# Nanobody mutations against an FxLYD domain-containing protein

Target, the FxLYD domain-containing protein from Escherichia coli: ALAVGNSQIALSNLHVENTPSGTKAIVGYTENKSNSVVKNAYVKFNLLKDGVVIGQTIDTASNLEPGQKWKIQAFINTFNGSPDSFCTRPP

Starting nanobody (VHH), numbered sequentially along the chain: QVQLVESGGGLVQAGGSLRLSCAASGIISDILAWAWYRQDPGKQRALVARIWLYDMKDYDDSVKGRFTISRDNAKNTVHLQMNSLKPEDTAVYYCNALDKVTKKEYWGQGTQVTVSS

Modelled complex:
Amino acid sequence: ALAVGNSQIALSNLHVENTPSGTKAIVGYTENKSNSVVKNAYVKFNLLKDGVVIGQTIDTASNLEPGQKWKIQAFINTFNGSPDSFCTRPP
Amino acid sequence: QVQLVESGGGLVQAGGSLRLSCAASGIISDILAWAWYRQDPGKQRALVARIWLYDMKDYDDSVKGRFTISRDNAKNTVHLQMNSLKPEDTAVYYCNALDKVTKKEYWGQGTQVTVSS
């Protein structure tokens, strides 16, 4: 799934990892594909279990220069149960 | 050292309202998310409400429409407006903050909310 917080931000290599603290996170990379600074780059995700949204998460970066990449880490904490999938959420 | 301090808990009759507040002190850059958790005796803490940067909010189904979470980024505070309180809302409520840069979580010491019938 592709996540876009701004129409000129590209995402790649999205996957779930365990963090050193034991909390899971969606990890991947953002890239500013535009020729101008993106002041607030962000990505939003829906967290799903059996096709039902059970939570949301987000990560952000500020002042992302043209062509600059930023590694995202969107922590997974949900109200009910552990999600089994995620998808991008428009801004 | 970052510390979170809760206030606003107490005893209230069913149908009443309380406003919980939490403030961060110390050196902290930006808070990605604030949350309120509750803990019942003998149970693990359960997420009640969370507010992210850019005003994205999540609520446990049992409190939707009754509780409202809000944040003041300039003051590094979070609030939980608790309306139409029920005896089932009785618990210790904990403030939680997630640092945007370090991804460290900080916890308050908790505030008791007791709702009598």
């Amino acid at each position: 799934a592709l996540a876009v917080g701004n129409s000129q931000i590209a995402l790649s290599n999205l996957h779930v990892e365990n963090t050193p603290s034991g909390t899971k996170a969606i990890v991947g990379y953002t890239e500013n594909k535009s020729n101008s600074v993106v002041k607030n780059a962000y990505v939003k995700f829906n967290l799903l279990k059996d096709g039902v949204v059970i939570g949301q998460t987000i990560d952000t970066a500020s002042n992302l220069e043209p062509g600059q990449k930023w590694k995202i880490q969107a922590f997974i904490n949900t109200f009910n149960g552990s999600p089994d999938s995620f998808c991008t959420r428009p801004p | 050292q970052v510390q979170l301090v809760e206030s606003g808990g107490g005893l209230v009759q069913a149908g009443g309202s309380l406003r919980l507040s939490c403030a961060a002190s110390g050196i902290i850059s930006d808070i990605l998310a604030w949350a309120w958790y509750r803990q019942d005796p003998g149970k693990q803490r359960a997420l009640v409400a969370r507010i992210w940067l850019y005003d994205m909010k999540d609520y446990d189904d049992s409190v939707k429409g009754r509780f409202t979470i809000s944040r003041d980024n300039a003051k590094n505070t979070v609030h939980l407006q608790m309306n139409s309180l029920k005896p089932e809302d009785t618990a210790v409520y904990y403030c939680n903050a997630l640092d945007k840069v370090t991804k460290k979580e900080y916890w308050g010491q908790g505030t008791q909310v007791t709702v009598s019938s």

All structures and effects on binding described here were computational predictions, not measurements.

## D58L and K100P

The candidate carrying D58L and K100P underperformed the starting design in silico, and the start remained the template. Nanobody Asp58 in CDR2 had hydrogen-bonded to target Gln56 and lain against Phe79, while Lys100 in CDR3 had hydrogen-bonded to target Ser62. Neither new side chain could form such bonds, a possible cause, but the complex was too uncertain to inspect.

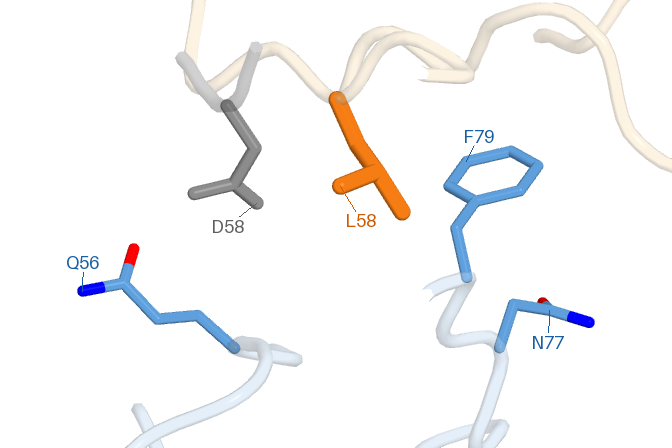
D58L beside target Gln56, Asn77 and Phe79, with the old side chain gray, the new one orange and target residues blue. Each close-up shows one of several predicted models, with close polar atoms joined by dashes; a bond that most other predictions lack is treated as absent in the text.

## W52Y and K103Y

W52Y with K103Y also underperformed and was dropped. Nanobody Trp52 in CDR2 had rested on target Thr57 and Ile58. Lys103 in CDR3 had formed a salt bridge with target Asp59, hydrogen-bonded to the Gln73 backbone and touched Phe75. No reliable pose emerged, though a smaller ring and a lost positive charge were both plausible liabilities.

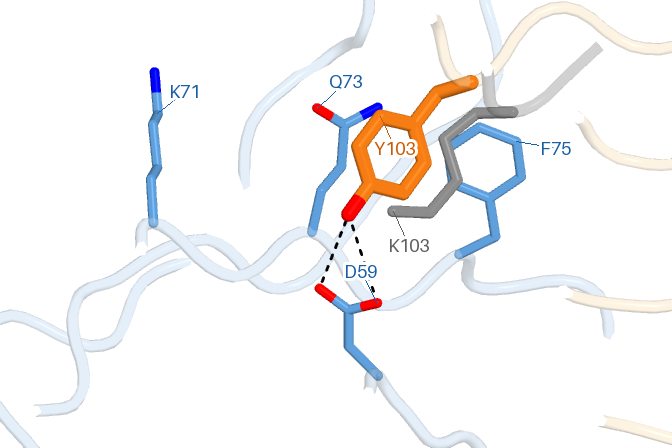
K103Y near target Asp59, Gln73 and Phe75.

## M56I and K57P

With M56I and K57P in CDR2, the candidate outperformed the template and replaced it. Nanobody Met56 had contacted target Lys44 and Ile58, whereas isoleucine sat against Tyr42 and Ile58. Residue 57 only grazed target Gln56, before and after. The branched isoleucine may have suited this hydrophobic patch, or proline may have stiffened the loop; the pairing left that open.

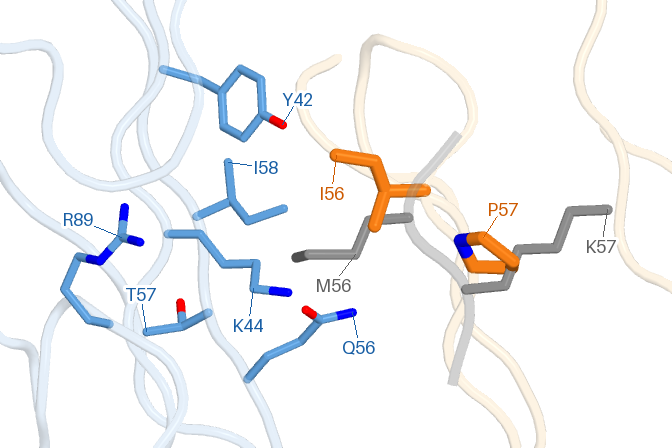
M56I and K57P with target Tyr42, Lys44, Gln56 and Ile58.

## A33E and L98I

A33E plus L98I outperformed the template in silico, and both were carried forward. Nanobody residue 33 in CDR1 made no lasting target contact in either form, and Ile98 in CDR3 leaned on target Phe75 as leucine had. Target Gln56 lost its hydrogen bond and packing with nanobody Asp58 but gained contact with Trp52. These shifts offered no clear explanation for the gain.

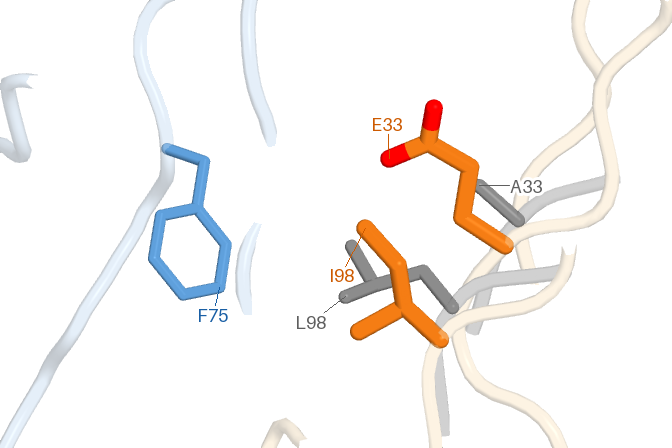
L98I and A33E, shown with target Phe75.

## I56L, D58L and K100F

Combining I56L, D58L and K100F gave a candidate that underperformed by a wide margin and was discarded. In the template, nanobody Ile56 met target Tyr42 and Ile58, Asp58 met Phe79, and Lys100 bonded to Ser62. The candidate could not be placed reliably, so the cost could not be divided between reshaping one hydrophobic side chain and removing two charges.

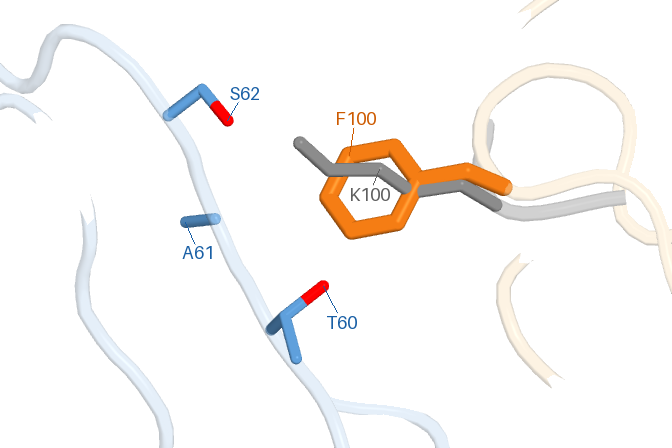
K100F near target Thr60, Ala61 and Ser62, with the variant laid onto the earlier design's pose.

## W52M, D58E and Y59F

The W52M, D58E and Y59F candidate heavily underperformed, leaving the template in place. Nanobody Trp52 had spanned target Gln56, Thr57 and Ile58, while Asp58 and, marginally, Tyr59 had touched Phe79. The new arrangement was uncertain. Flexible methionine may have been a poor substitute for a broad ring, and glutamate may have been too long.

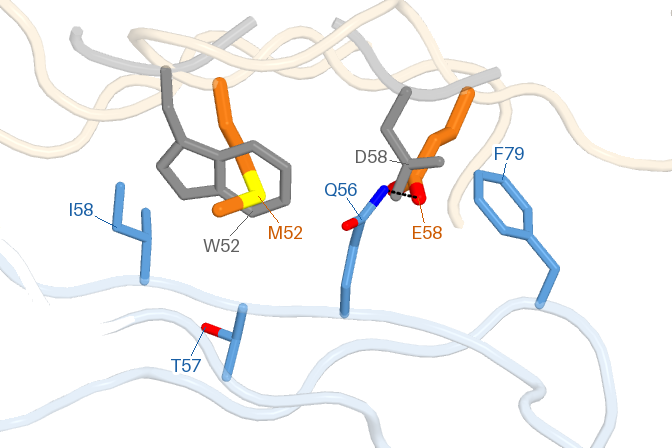
W52M and D58E with target Gln56, Thr57, Ile58 and Phe79.

## L32F, Y54F and Y59W

L32F, Y54F and Y59W together underperformed and were not kept. In CDR1, nanobody Phe32 reached target Ile58 and Asp59 as well as Thr60, which leucine had touched. In CDR2, Phe54 stayed against target Asn40, Tyr42 and Thr60 but lacked tyrosine's hydrogen bond to Asn40, and Trp59 only brushed Phe79. Nanobody Asp58 regained contact with target Gln56, while Ile56 lost Ile58. The added aromatic bulk may have disturbed the fit around target Ile58.

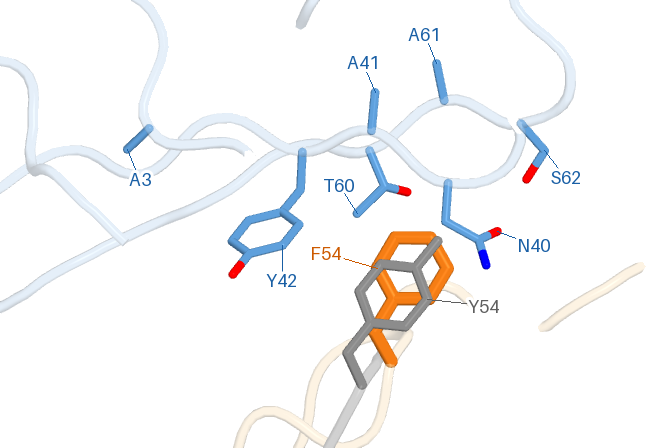
Y54F beside target Asn40, Tyr42 and Thr60.

## Y54V, Y59F and E105Q

The candidate with Y54V, Y59F and E105Q outperformed the template in silico and became the new one. Nanobody Val54 gave up target Asn40 and Thr60, settling against Tyr42 and Ile58. Phe59 still skimmed target Phe79, and Gln105 in CDR3 came into faint contact with Phe75, where glutamate had made no stable contact. Framework Tyr37 gained a hydrogen bond to target Asn77.

A compact hydrophobic residue may have suited the Tyr42 and Ile58 patch, although no mutation was isolated. The hydrogen bond to target Asn40 appeared dispensable, so its loss was a doubtful explanation for the previous result.

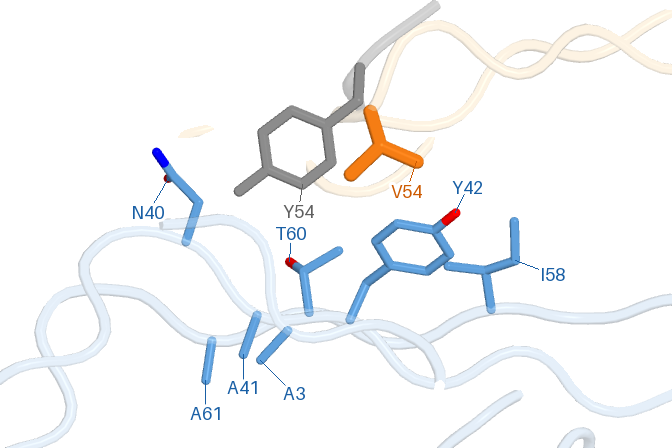
Y54V with target Asn40, Tyr42, Ile58 and Thr60.

## W52L, D58N and F59W

W52L, D58N and F59W underperformed badly as a set and were rejected. Nanobody Trp52 had covered target Gln56 to Ile58, with Asp58 against Phe79 and Phe59 at its fringe. The candidate had no dependable pose. Leucine offered less surface than tryptophan and asparagine removed a charge, either of which could have mattered.

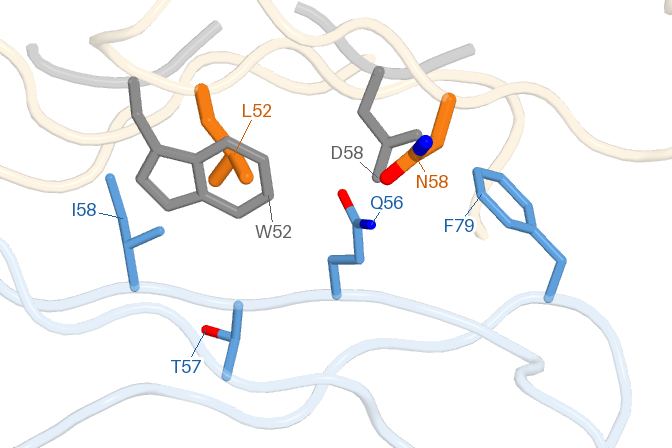
W52L and D58N near target Gln56, Thr57, Ile58 and Phe79.

## L53Y and K100Y

The template stayed after L53Y with K100Y underperformed it. Nanobody residue 53 in CDR2 traded a glancing contact with target Thr60 for one with Asn40. Tyr100 touched and hydrogen-bonded to target Thr60 in place of lysine's bond to Ser62, and nanobody Lys103 lost its packing against target Gln73. A bulky ring may have unsettled CDR3 despite the new bond.

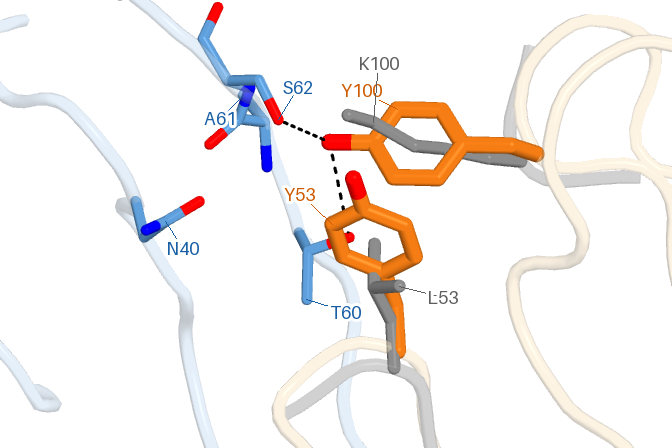
K100Y and L53Y with target Asn40, Thr60 and Ser62.

## W52Y, F59D and K103D

A candidate bearing W52Y, F59D and K103D severely underperformed and was set aside. Its placement was unresolved. The mutations shrank the nanobody ring over target Gln56 to Ile58, put a charge at the edge of target Phe79, and reversed the charge that had paired with target Asp59. Repulsion between the latter and nanobody Asp103 was a plausible contributor.

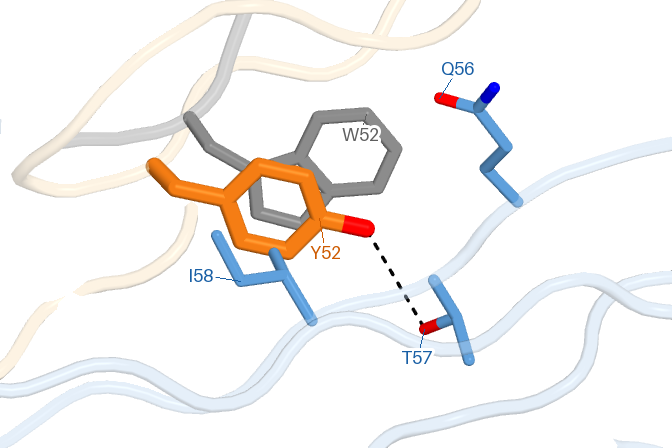
W52Y beside target Gln56, Thr57 and Ile58.

## W34M and K100S

W34M with K100S performed on par with the template in silico and was not adopted. Nanobody residue 34 in CDR1 had no persistent target contact either way. Ser100 lost lysine's hydrogen bond to target Ser62 and only grazed Thr60. This suggested that the bond was not essential and that a small polar residue was tolerated there.

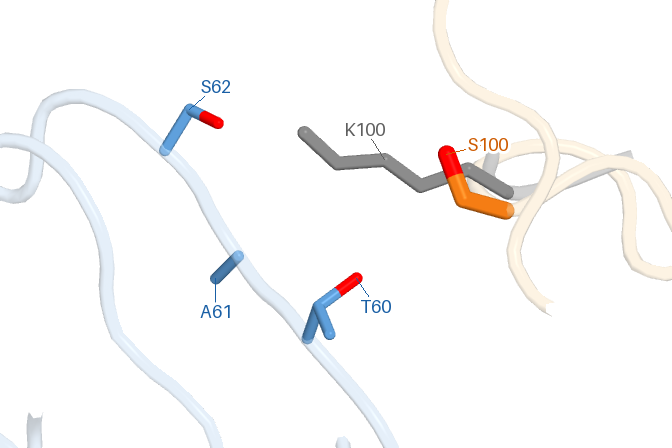
K100S near target Thr60, Ala61 and Ser62.

## R50F, D58E and F59D

R50F, D58E and F59D produced a candidate that underperformed sharply, and none was retained. Nanobody Arg50 in CDR2 had hydrogen-bonded to the backbone of target Gln56 and Asn77, which a phenyl ring could not do. The other mutations placed two acidic side chains where Asp58 and Phe59 had bordered target Phe79. Without a trustworthy pose, both explanations remained tentative.

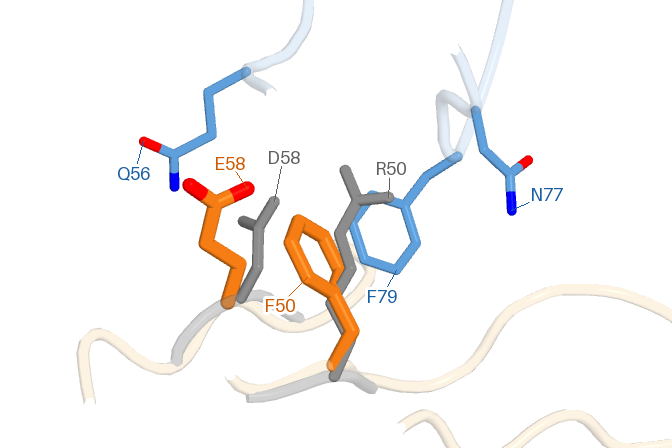
R50F and D58E near target Gln56, Asn77 and Phe79, with the variant superimposed on the earlier design's pose.

## L32Q and I56S

The L32Q and I56S pair greatly underperformed, so the template was unchanged. Nanobody Leu32 had lain against target Asp59 and Thr60, but glutamine only brushed these and Ile58. Ser56 no longer held target Tyr42 or Ile58, and nanobody Trp52 lost target Thr57.

Elsewhere, nanobody Asp55 gained a salt bridge to target Lys44 and contact with Ile58, and framework Leu47 reached target Asn77. These gains apparently did not compensate for making two hydrophobic side chains polar.

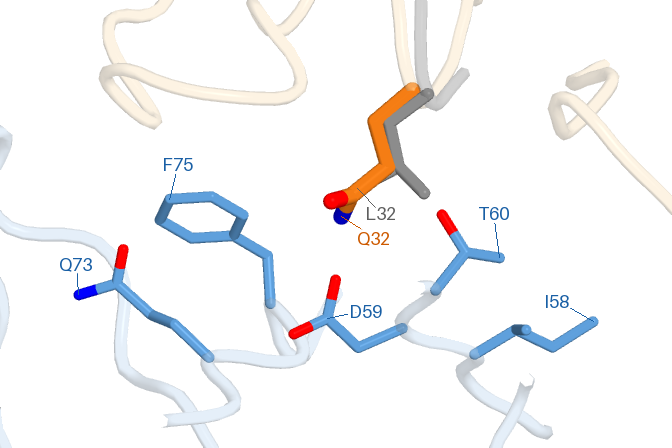
L32Q with target Ile58, Asp59 and Thr60.

## W52E, I56M and F59Y

With W52E, I56M and F59Y, the candidate underperformed by a large margin and was abandoned. Nanobody positions 56 and 59, beside the target's Tyr42 and Phe79 respectively, had simply returned to their starting residues. That cast suspicion on the glutamate, which replaced the ring covering target Gln56 to Ile58 with a charge, but the modelled complex was too uncertain to confirm it.

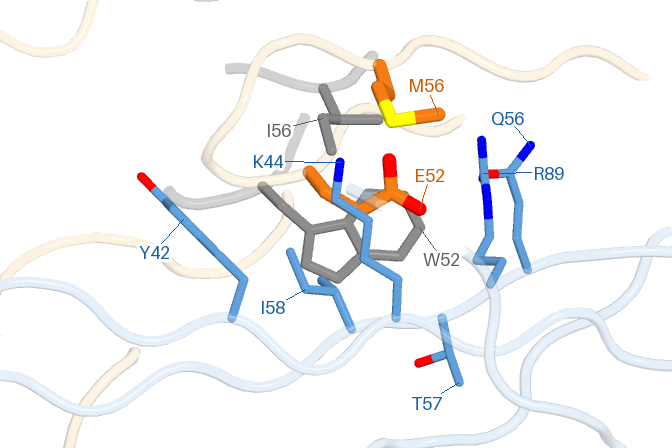
W52E and I56M near target Tyr42, Gln56, Thr57 and Ile58.

## I56L and K100E

I56L with K100E underperformed in silico and was not carried forward. Nanobody Leu56 only skirted target Lys44, Gln56 and Ile58, where isoleucine had sat firmly against Tyr42 and Ile58. Glu100 touched and hydrogen-bonded to target Thr60 instead of Ser62. The looser contact suggested that shape mattered at position 56, though the charge reversal could also have contributed.

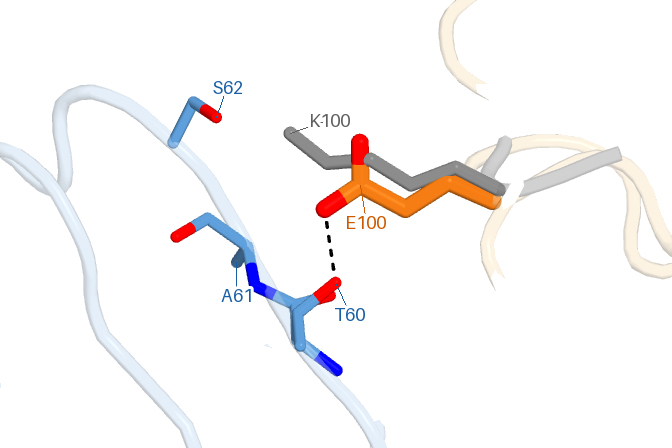
K100E beside target Thr60, Ala61 and Ser62.

## Final design

The best design was the template formed by Y54V, Y59F and E105Q, which also carried M56I, K57P, A33E and L98I. It far outperformed the start in silico, and its interface was predicted with confidence.

Final sequence: QVQLVESGGGLVQAGGSLRLSCAASGIISDILEWAWYRQDPGKQRALVARIWLVDIPDFDDSVKGRFTISRDNAKNTVHLQMNSLKPEDTAVYYCNAIDKVTKKQYWGQGTQVTVSS

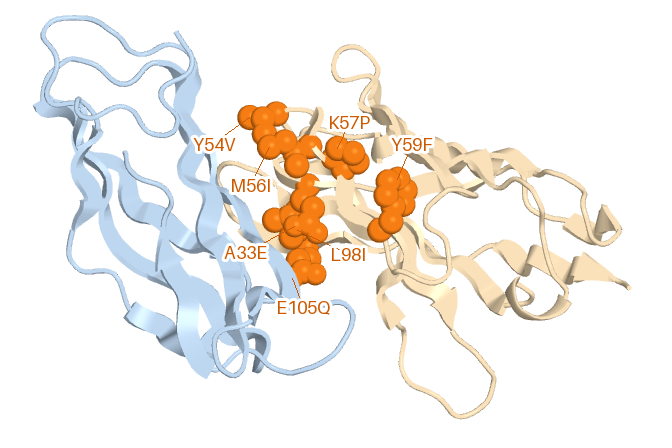
The whole final complex, with the target pale blue, the nanobody pale orange and side chains that differ from the start as orange spheres.

## What the predictions favored

Along the target's strands, the predictions favored hydrophobic cover: nanobody Trp52 over Gln56 to Ile58, the β-branched Val54 and Ile56 on Tyr42 and Ile58, Leu32 on Asp59 and Thr60, and Ile98 on Phe75. Nanobody Leu47, Asp58 and Asp60 bordered the target's loop residue Phe79.

The favored polar partners were nanobody Arg50 for the backbone of target Gln56 and Asn77, Tyr37 for Asn77, and a positive Lys103 for Asp59. Nanobody Lys100 bonded to target Ser62, but serine appeared acceptable in its place.

The changes to avoid were replacing nanobody Trp52, Asp58, Arg50 or Lys103, making positions 32 and 56 polar, and putting an aromatic, proline or glutamate at position 100. All were tested alongside other mutations, so their individual costs to predicted binding remained inferences.